The target is an AAA-associated domain-containing protein from Desulfurococcus sp.

Target sequence: MDNNTMLIPPEVLPDHVLGLVETVYTLGGKIDPMYIGDVIGENIEVLPHTIDLAEVLGLITYRDGIVTLTETGENIVKSNTKTVVKKLRELASRLQPLKDIVEILKSKGYLEVDEYRNIIMQKYPNNYHKAYQHILIWGAFLRLFKMDEKDSKIIPIDLRSL

Starting nanobody, numbered sequentially along the chain: QVQLQESGGGLVQAGGSLRLSCAASGSDLIIFLVGWYRQAPGKQRELVAHSLSEFKKDYADSVKGRFTISRDNAKNTVYLQMNSLKPEDTAVYYCNADVLTSGGNLSEYWGQGTQVTVSS

Predicted structure:
């Protein structure tokens, strides 16, 4: 089965992923996640979803109760800010709903707000309001898309490298 | 309309410290790719510090170990803690950020600048 259907957890933001990777690196490159929550002060309910996403992105592995940083995760820690955005955008743009949104933008040049709303409601029926905002944050953070000035359309920022 | 406003500049003796603040006007904002730049008289504007998040930051070699960029998301405010200041740090300091509004609009903004003067 193609993992391109992996859905970004609606409660996870880019800062959660970066915080996890940096914390694991700082603590020696492998750590029991029980100790991560206290160090970064993150909501314990979000951390399991952050670990799942980071593993799907290939930044960590979670095995036998231990989170271990991968070579890719270590490269994120050691890269400058602009390179991190490039690397994360390559990894995360393959995940839903970013993948579907980007495909529409490449084909049509825009996505109506009502169409965006429908995509989010379909993917996140029980978390619509959170997901609506958080997927826009992911889109903007990764320089994929944003709302236009009239708040009527989602438009691309820079899709040339995808 | 979003605006970035710097504060905290001023006159300080060499070896001293200052903390610059950059506040974004508005509610329900998310601030990305935050940077501090500086421009001394007769020179081009140069990057001082750049932050992708609290966990990913870059600094110019001339300020590494002395300056720290940080932010308080609850206040939509970005900081530059400047320690061990030198006369060479004298410049107008500008903050720069991408700002995402609750409506989904993302734009790049610059502050008006705040003067930092370091006396020997």

All structures and binding changes here are computed predictions, not measurements.

We begin with S51P, at a CDR2 serine that has no consistent contact with the target. The modelled interaction gets much weaker, and no reliable bound structure emerges. Lost contacts cannot explain this; proline may distort the backbone leading into the binder's Leu52.

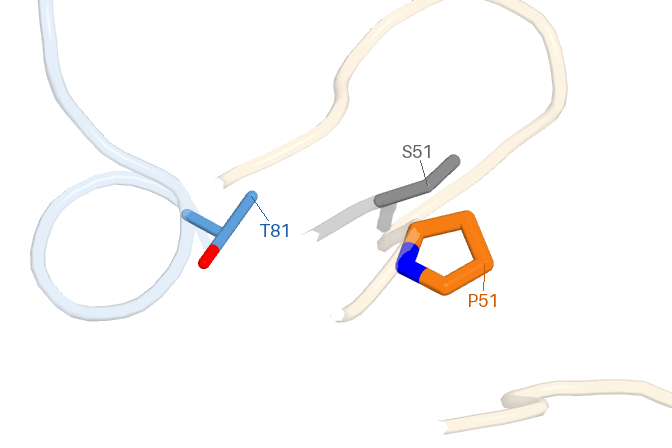
S51P near target Thr81, with the old side chain gray, the new one orange and target residues blue. The close-ups each come from a single predicted structure, whose polar contacts are dashed; only those that persist from model to model count as bonds in the text.

Now take S53K+K56V+L106Y. The binder's Ser53 touches target Asp15, Lys56 hydrogen-bonds to the target backbone at Ile76, Val77 and Ser79, and Leu106 rests on target Ala140 and Lys146. This mutant is predicted to be severely damaging, leaving the binding position uncertain. Valine cannot make lysine's hydrogen bonds, though any of the substitutions could contribute.

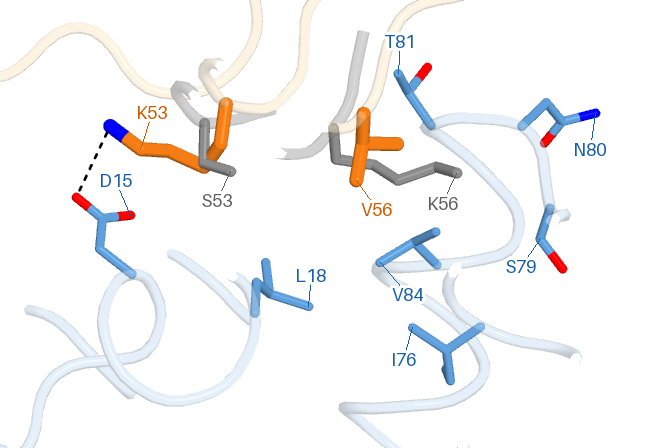
K56V and S53K, with target Asp15, Ile76, Ser79 and their neighbors.

In I30K+L33V+L52S, Ile30 starts against target Ile137, Leu33 grazes Val85 and Arg143, and Leu52 nestles among Leu18, Thr81, Val84, Val85 and Phe141. Again the modelled interaction is far weaker, with no dependable placement. Putting polar residues against largely hydrophobic surfaces is a plausible cause.

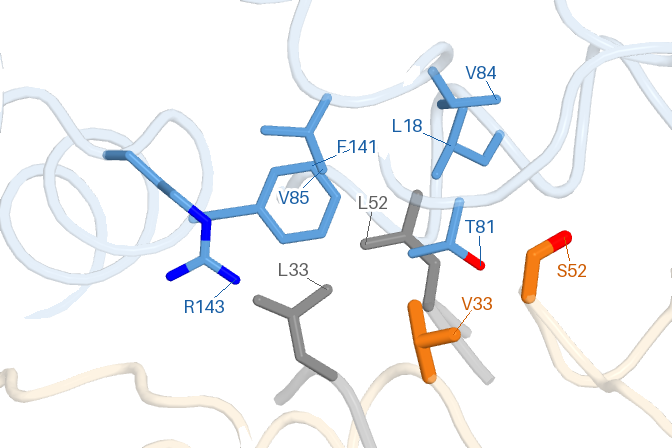
L52S and L33V, with target Leu18, Val84, Val85, Phe141 and Arg143.

L52I+G104T+L106R changes that same Leu52, along with Gly104, which brushes target Leu136 and Met147, and Leu106, over Ala140 and Lys146. The modelled interaction gets weaker. Ile52 keeps leucine's partners and Thr104 leans on Met147, but Arg106 leaves Ala140 and only skims Lys146 and its surroundings. That lost packing may outweigh new contacts from the binder's Ser53 and Glu54.

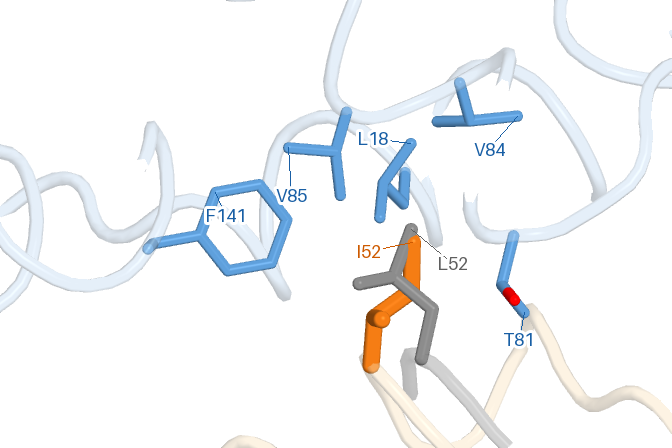
L52I among target Leu18, Thr81, Val84, Val85 and Phe141.

L52M+D58Y pairs the hydrophobic site at Leu52 with Asp58, which hydrogen-bonds to the side chain and backbone of target Thr81. The prediction is heavy damage, without a trustworthy complex. Tyrosine may be too bulky to reproduce those bonds, but methionine's share is unknown.

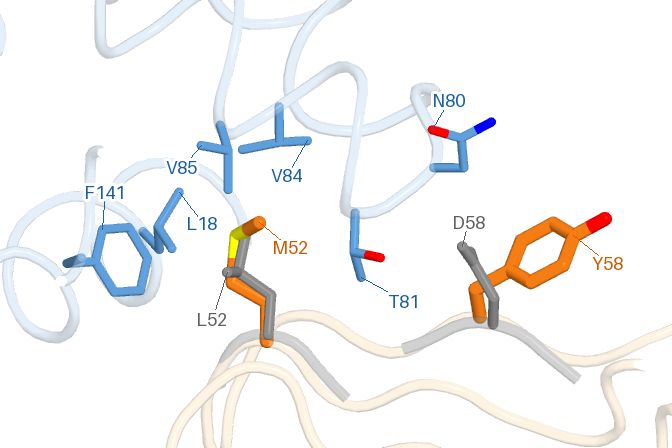
L52M and D58Y, with target Asn80, Thr81, Val84 and Phe141.

L106F alters only the CDR3 leucine lying on target Ala140 and Lys146. Here the modelled interaction gets stronger. Phenylalanine also reaches target Arg143 and Ile157, while the binder's Asn105 gains hydrogen bonds to the backbone of Met147 and Asp148. The ring probably covers more surface and settles the loop. This mutant becomes the baseline.

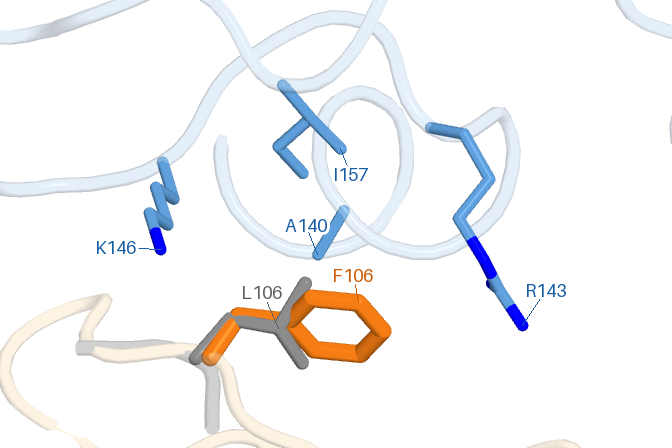
L106F against target Ala140, Arg143, Lys146 and Ile157.

S102I replaces a serine that just brushes target Gln133. It is predicted to be tolerated, with essentially no change. Isoleucine makes the same marginal contact, apparently finding nothing to bury against, so the baseline keeps serine.

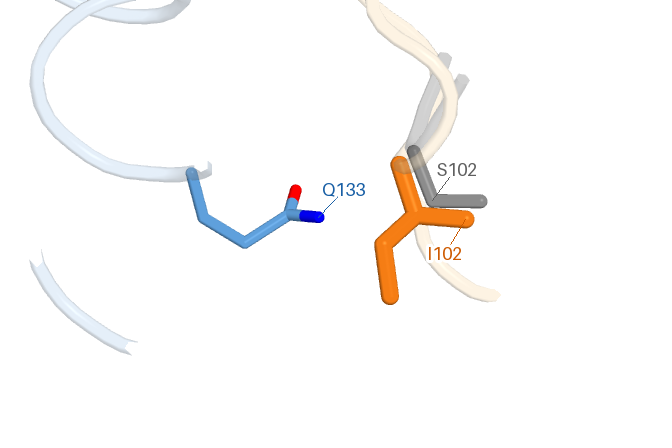
S102I beside target Gln133.

Consider F32L+F55R+F106L. Phe32 covers target Ile137, Ala140 and Phe141, Phe55 lies over Gly19 and Glu22, and Phe106 spans Ala140, Arg143, Lys146 and Ile157. The combination is predicted to be damaging. Leu32 retains only Ala140, Arg55 only Glu22, and Leu106 only Ala140 and Lys146. The binder's His50 also loses its hydrogen bond to Thr81. Thinner packing across several sites is the likely cost.

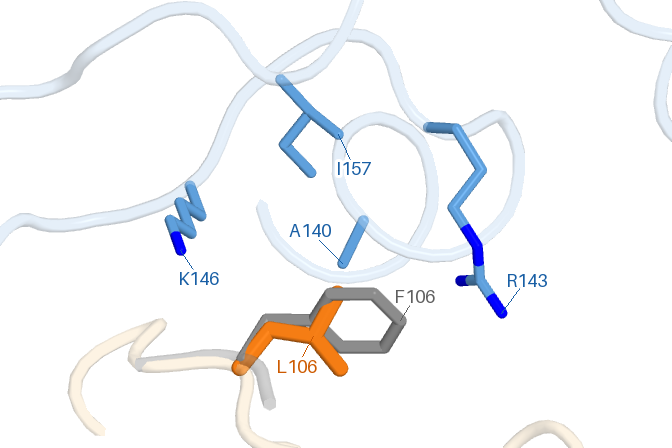
F106L, with target Ala140, Arg143, Lys146 and Ile157.

With G103S+N105Q, we change a glycine that grazes target Leu136, Met147 and Asp151, and the asparagine bonded to the backbone of Met147 and Asp148. The pair is predicted to be advantageous. Ser103 hydrogen-bonds to Asp151. Gln105 lies along Met147 to Glu149, bonding to Asp151 and the backbone of Asp148 and Glu149. Neutral hydrogen-bond donors seem to suit this acidic loop, and both join the baseline.

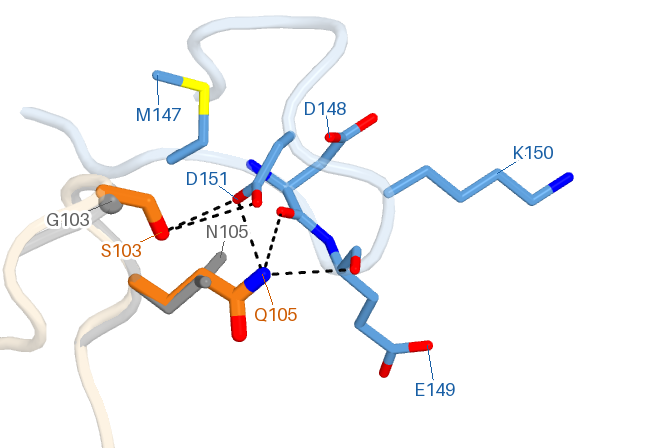
N105Q and G103S along target Met147 to Asp151.

F32Q+L52I+F55L revisits Phe32 on target Ile137, Ala140 and Phe141, Leu52 in its hydrophobic site, and Phe55, which now touches Ile40 besides Gly19 and Glu22. The modelled interaction holds about level. Gln32 hydrogen-bonds to Arg143 and the backbone of Ile137 and Phe141, perhaps compensating as Ile52 loses Leu18 and Val84, and Leu55 loses Ile40. The baseline stands.

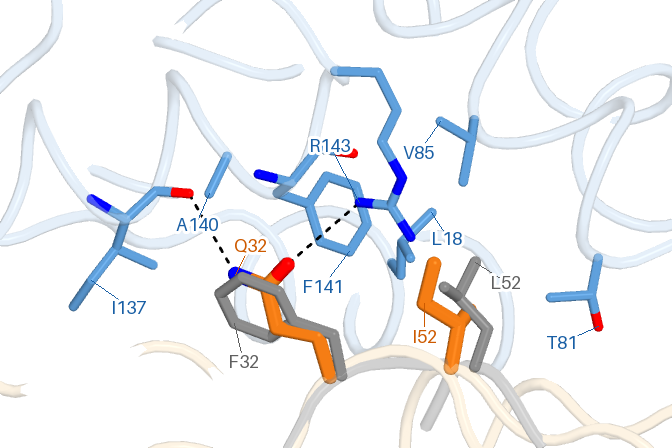
L52I and F32Q, with target Val85, Ile137, Phe141 and Arg143.

In F32M+F55Y+F106L, the outgoing phenylalanines sit, respectively, on target Ile137, Ala140 and Phe141; on Gly19, Glu22 and Ile40; and across Ala140, Arg143, Lys146 and Ile157. The modelled interaction gets stronger. Tyr55 gives up Ile40 but stretches along Asp15, Leu18, Gly19 and Glu22. Met32 keeps Ala140 and Phe141, Leu106 returns to its smaller footprint, and the binder's Leu33 and His50 lose some packing. Tyrosine's broader coverage of the helix may explain the gain, although it is not tested alone. All three carry forward.

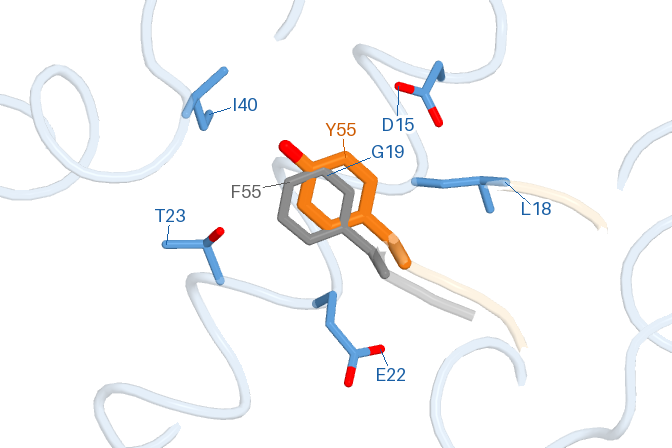
F55Y, with target Asp15, Leu18, Gly19, Glu22 and Ile40.

D58Y+D98N removes the aspartate bonded to target Thr81 and the one forming a salt bridge with Arg143. The modelled interaction weakens drastically, and the binder has no well-defined placement. Asparagine lacks the charge for that bridge, and Tyr58 again accompanies a collapse, but their effects cannot be separated.

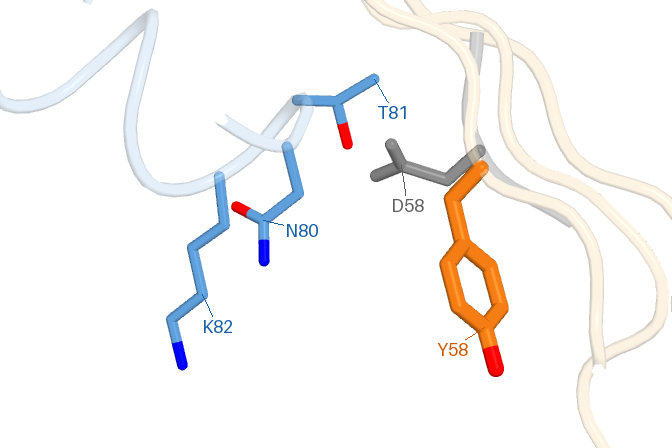
D58Y laid onto the baseline's pose, near target Asn80, Thr81 and Lys82.

Next is L100R+S103T+Q105L. Leu100 rests on target Ile137 and Ala140, while Ser103 and Gln105 hydrogen-bond to the acidic loop around Asp151. This is predicted to be highly damaging, and no reliable complex forms. A charge on a hydrophobic patch and a leucine unable to make glutamine's bonds are both plausible causes.

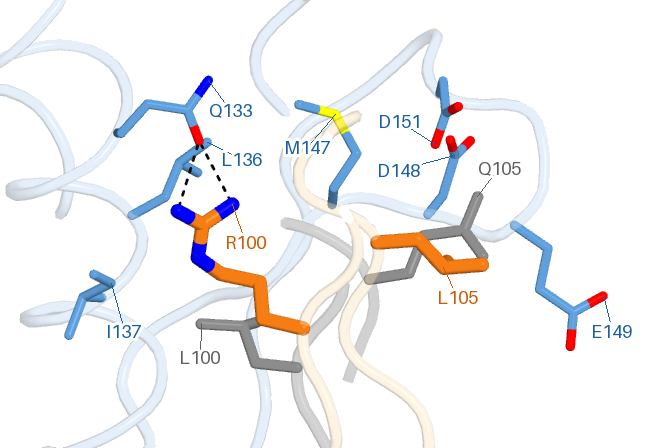
Q105L and L100R, with target Ile137, Asp148, Glu149 and Asp151.

L106V shortens the side chain over target Ala140 and Lys146. The modelled interaction gets weaker. Valine touches the same residues, so the contacts offer no explanation; its shorter, branched shape may fit less snugly.

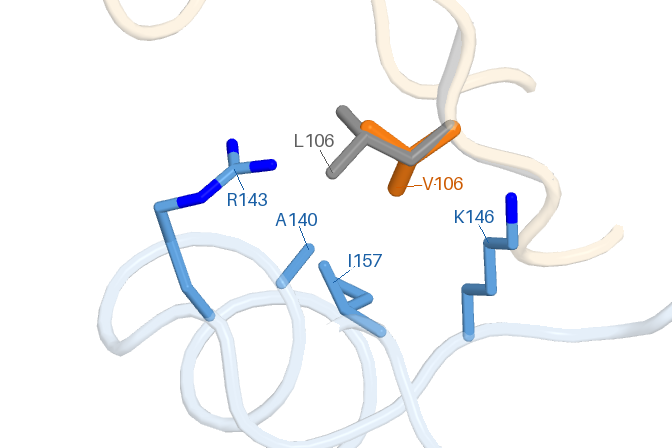
L106V, with target Ala140, Arg143, Lys146 and Ile157.

K56D reverses the charge of the lysine bonded to the target backbone at Ile76, Val77 and Ser79. The substitution is predicted to be damaging. Asp56 keeps only a contact with Val84. Carbonyl oxygens at the end of a helix welcome a positive donor, which likely explains why aspartate serves poorly.

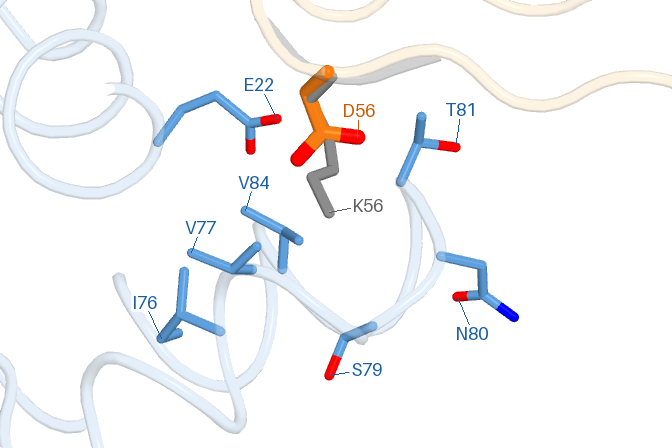
K56D, with target Ile76, Val77, Ser79 and Val84.

M32F+Q105Y changes the methionine on target Ala140 and Phe141 and the glutamine bonded to Asp148, Glu149 and Asp151. The modelled interaction gets far weaker. Phe32 regains Ile137, but Tyr105 merely rests on Glu149, without the hydrogen bonds. Since earlier baselines carried Phe32, suspicion falls mainly on the tyrosine.

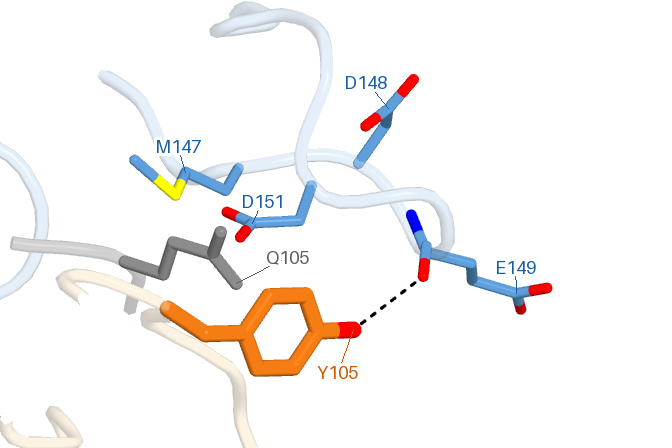
Q105Y, with the baseline binder laid onto the new pose, beside target Met147, Asp148, Glu149 and Asp151.

The best design overall carries F32M+F55Y+G103S+N105Q, with position 106 back at leucine. Its modelled interaction is far stronger than the starting nanobody's, and its interface is predicted with confidence.

Final sequence: QVQLQESGGGLVQAGGSLRLSCAASGSDLIIMLVGWYRQAPGKQRELVAHSLSEYKKDYADSVKGRFTISRDNAKNTVYLQMNSLKPEDTAVYYCNADVLTSSGQLSEYWGQGTQVTVSS

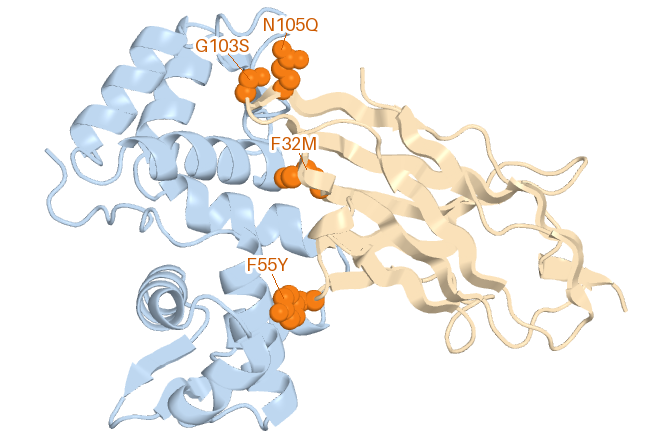
The final complex, target pale blue and binder pale orange, with side chains that differ from the start as orange spheres.

So what does this target want? The predictions favor hydrophobic coverage of its helices: binder Leu52 against Val84, Val85 and Phe141, and Ile30, Met32 and Leu100 over the patch formed by Ile137, Ala140 and Phe141. Glutamine at 32 is also tolerated in one combination. They favor tyrosine at 55, along the helix bearing Gly19, and leucine or phenylalanine at 106, over Ala140 and Lys146.

Around that packing, they favor matched polar groups: binder Lys56 for the backbone near target Val77, Asp58 for Thr81, Asp98 for Arg143, and Ser103 and Gln105 for the acidic loop around Asp151. Extra bulk at 102 brings no predicted gain.

They argue directly against proline at 51, aspartate at 56 and valine at 106. From combined substitutions alone, they also warn against charges at 30, 100 or 106, serine at 52, tyrosine at 58, a neutral residue at 98, and leucine or tyrosine at 105.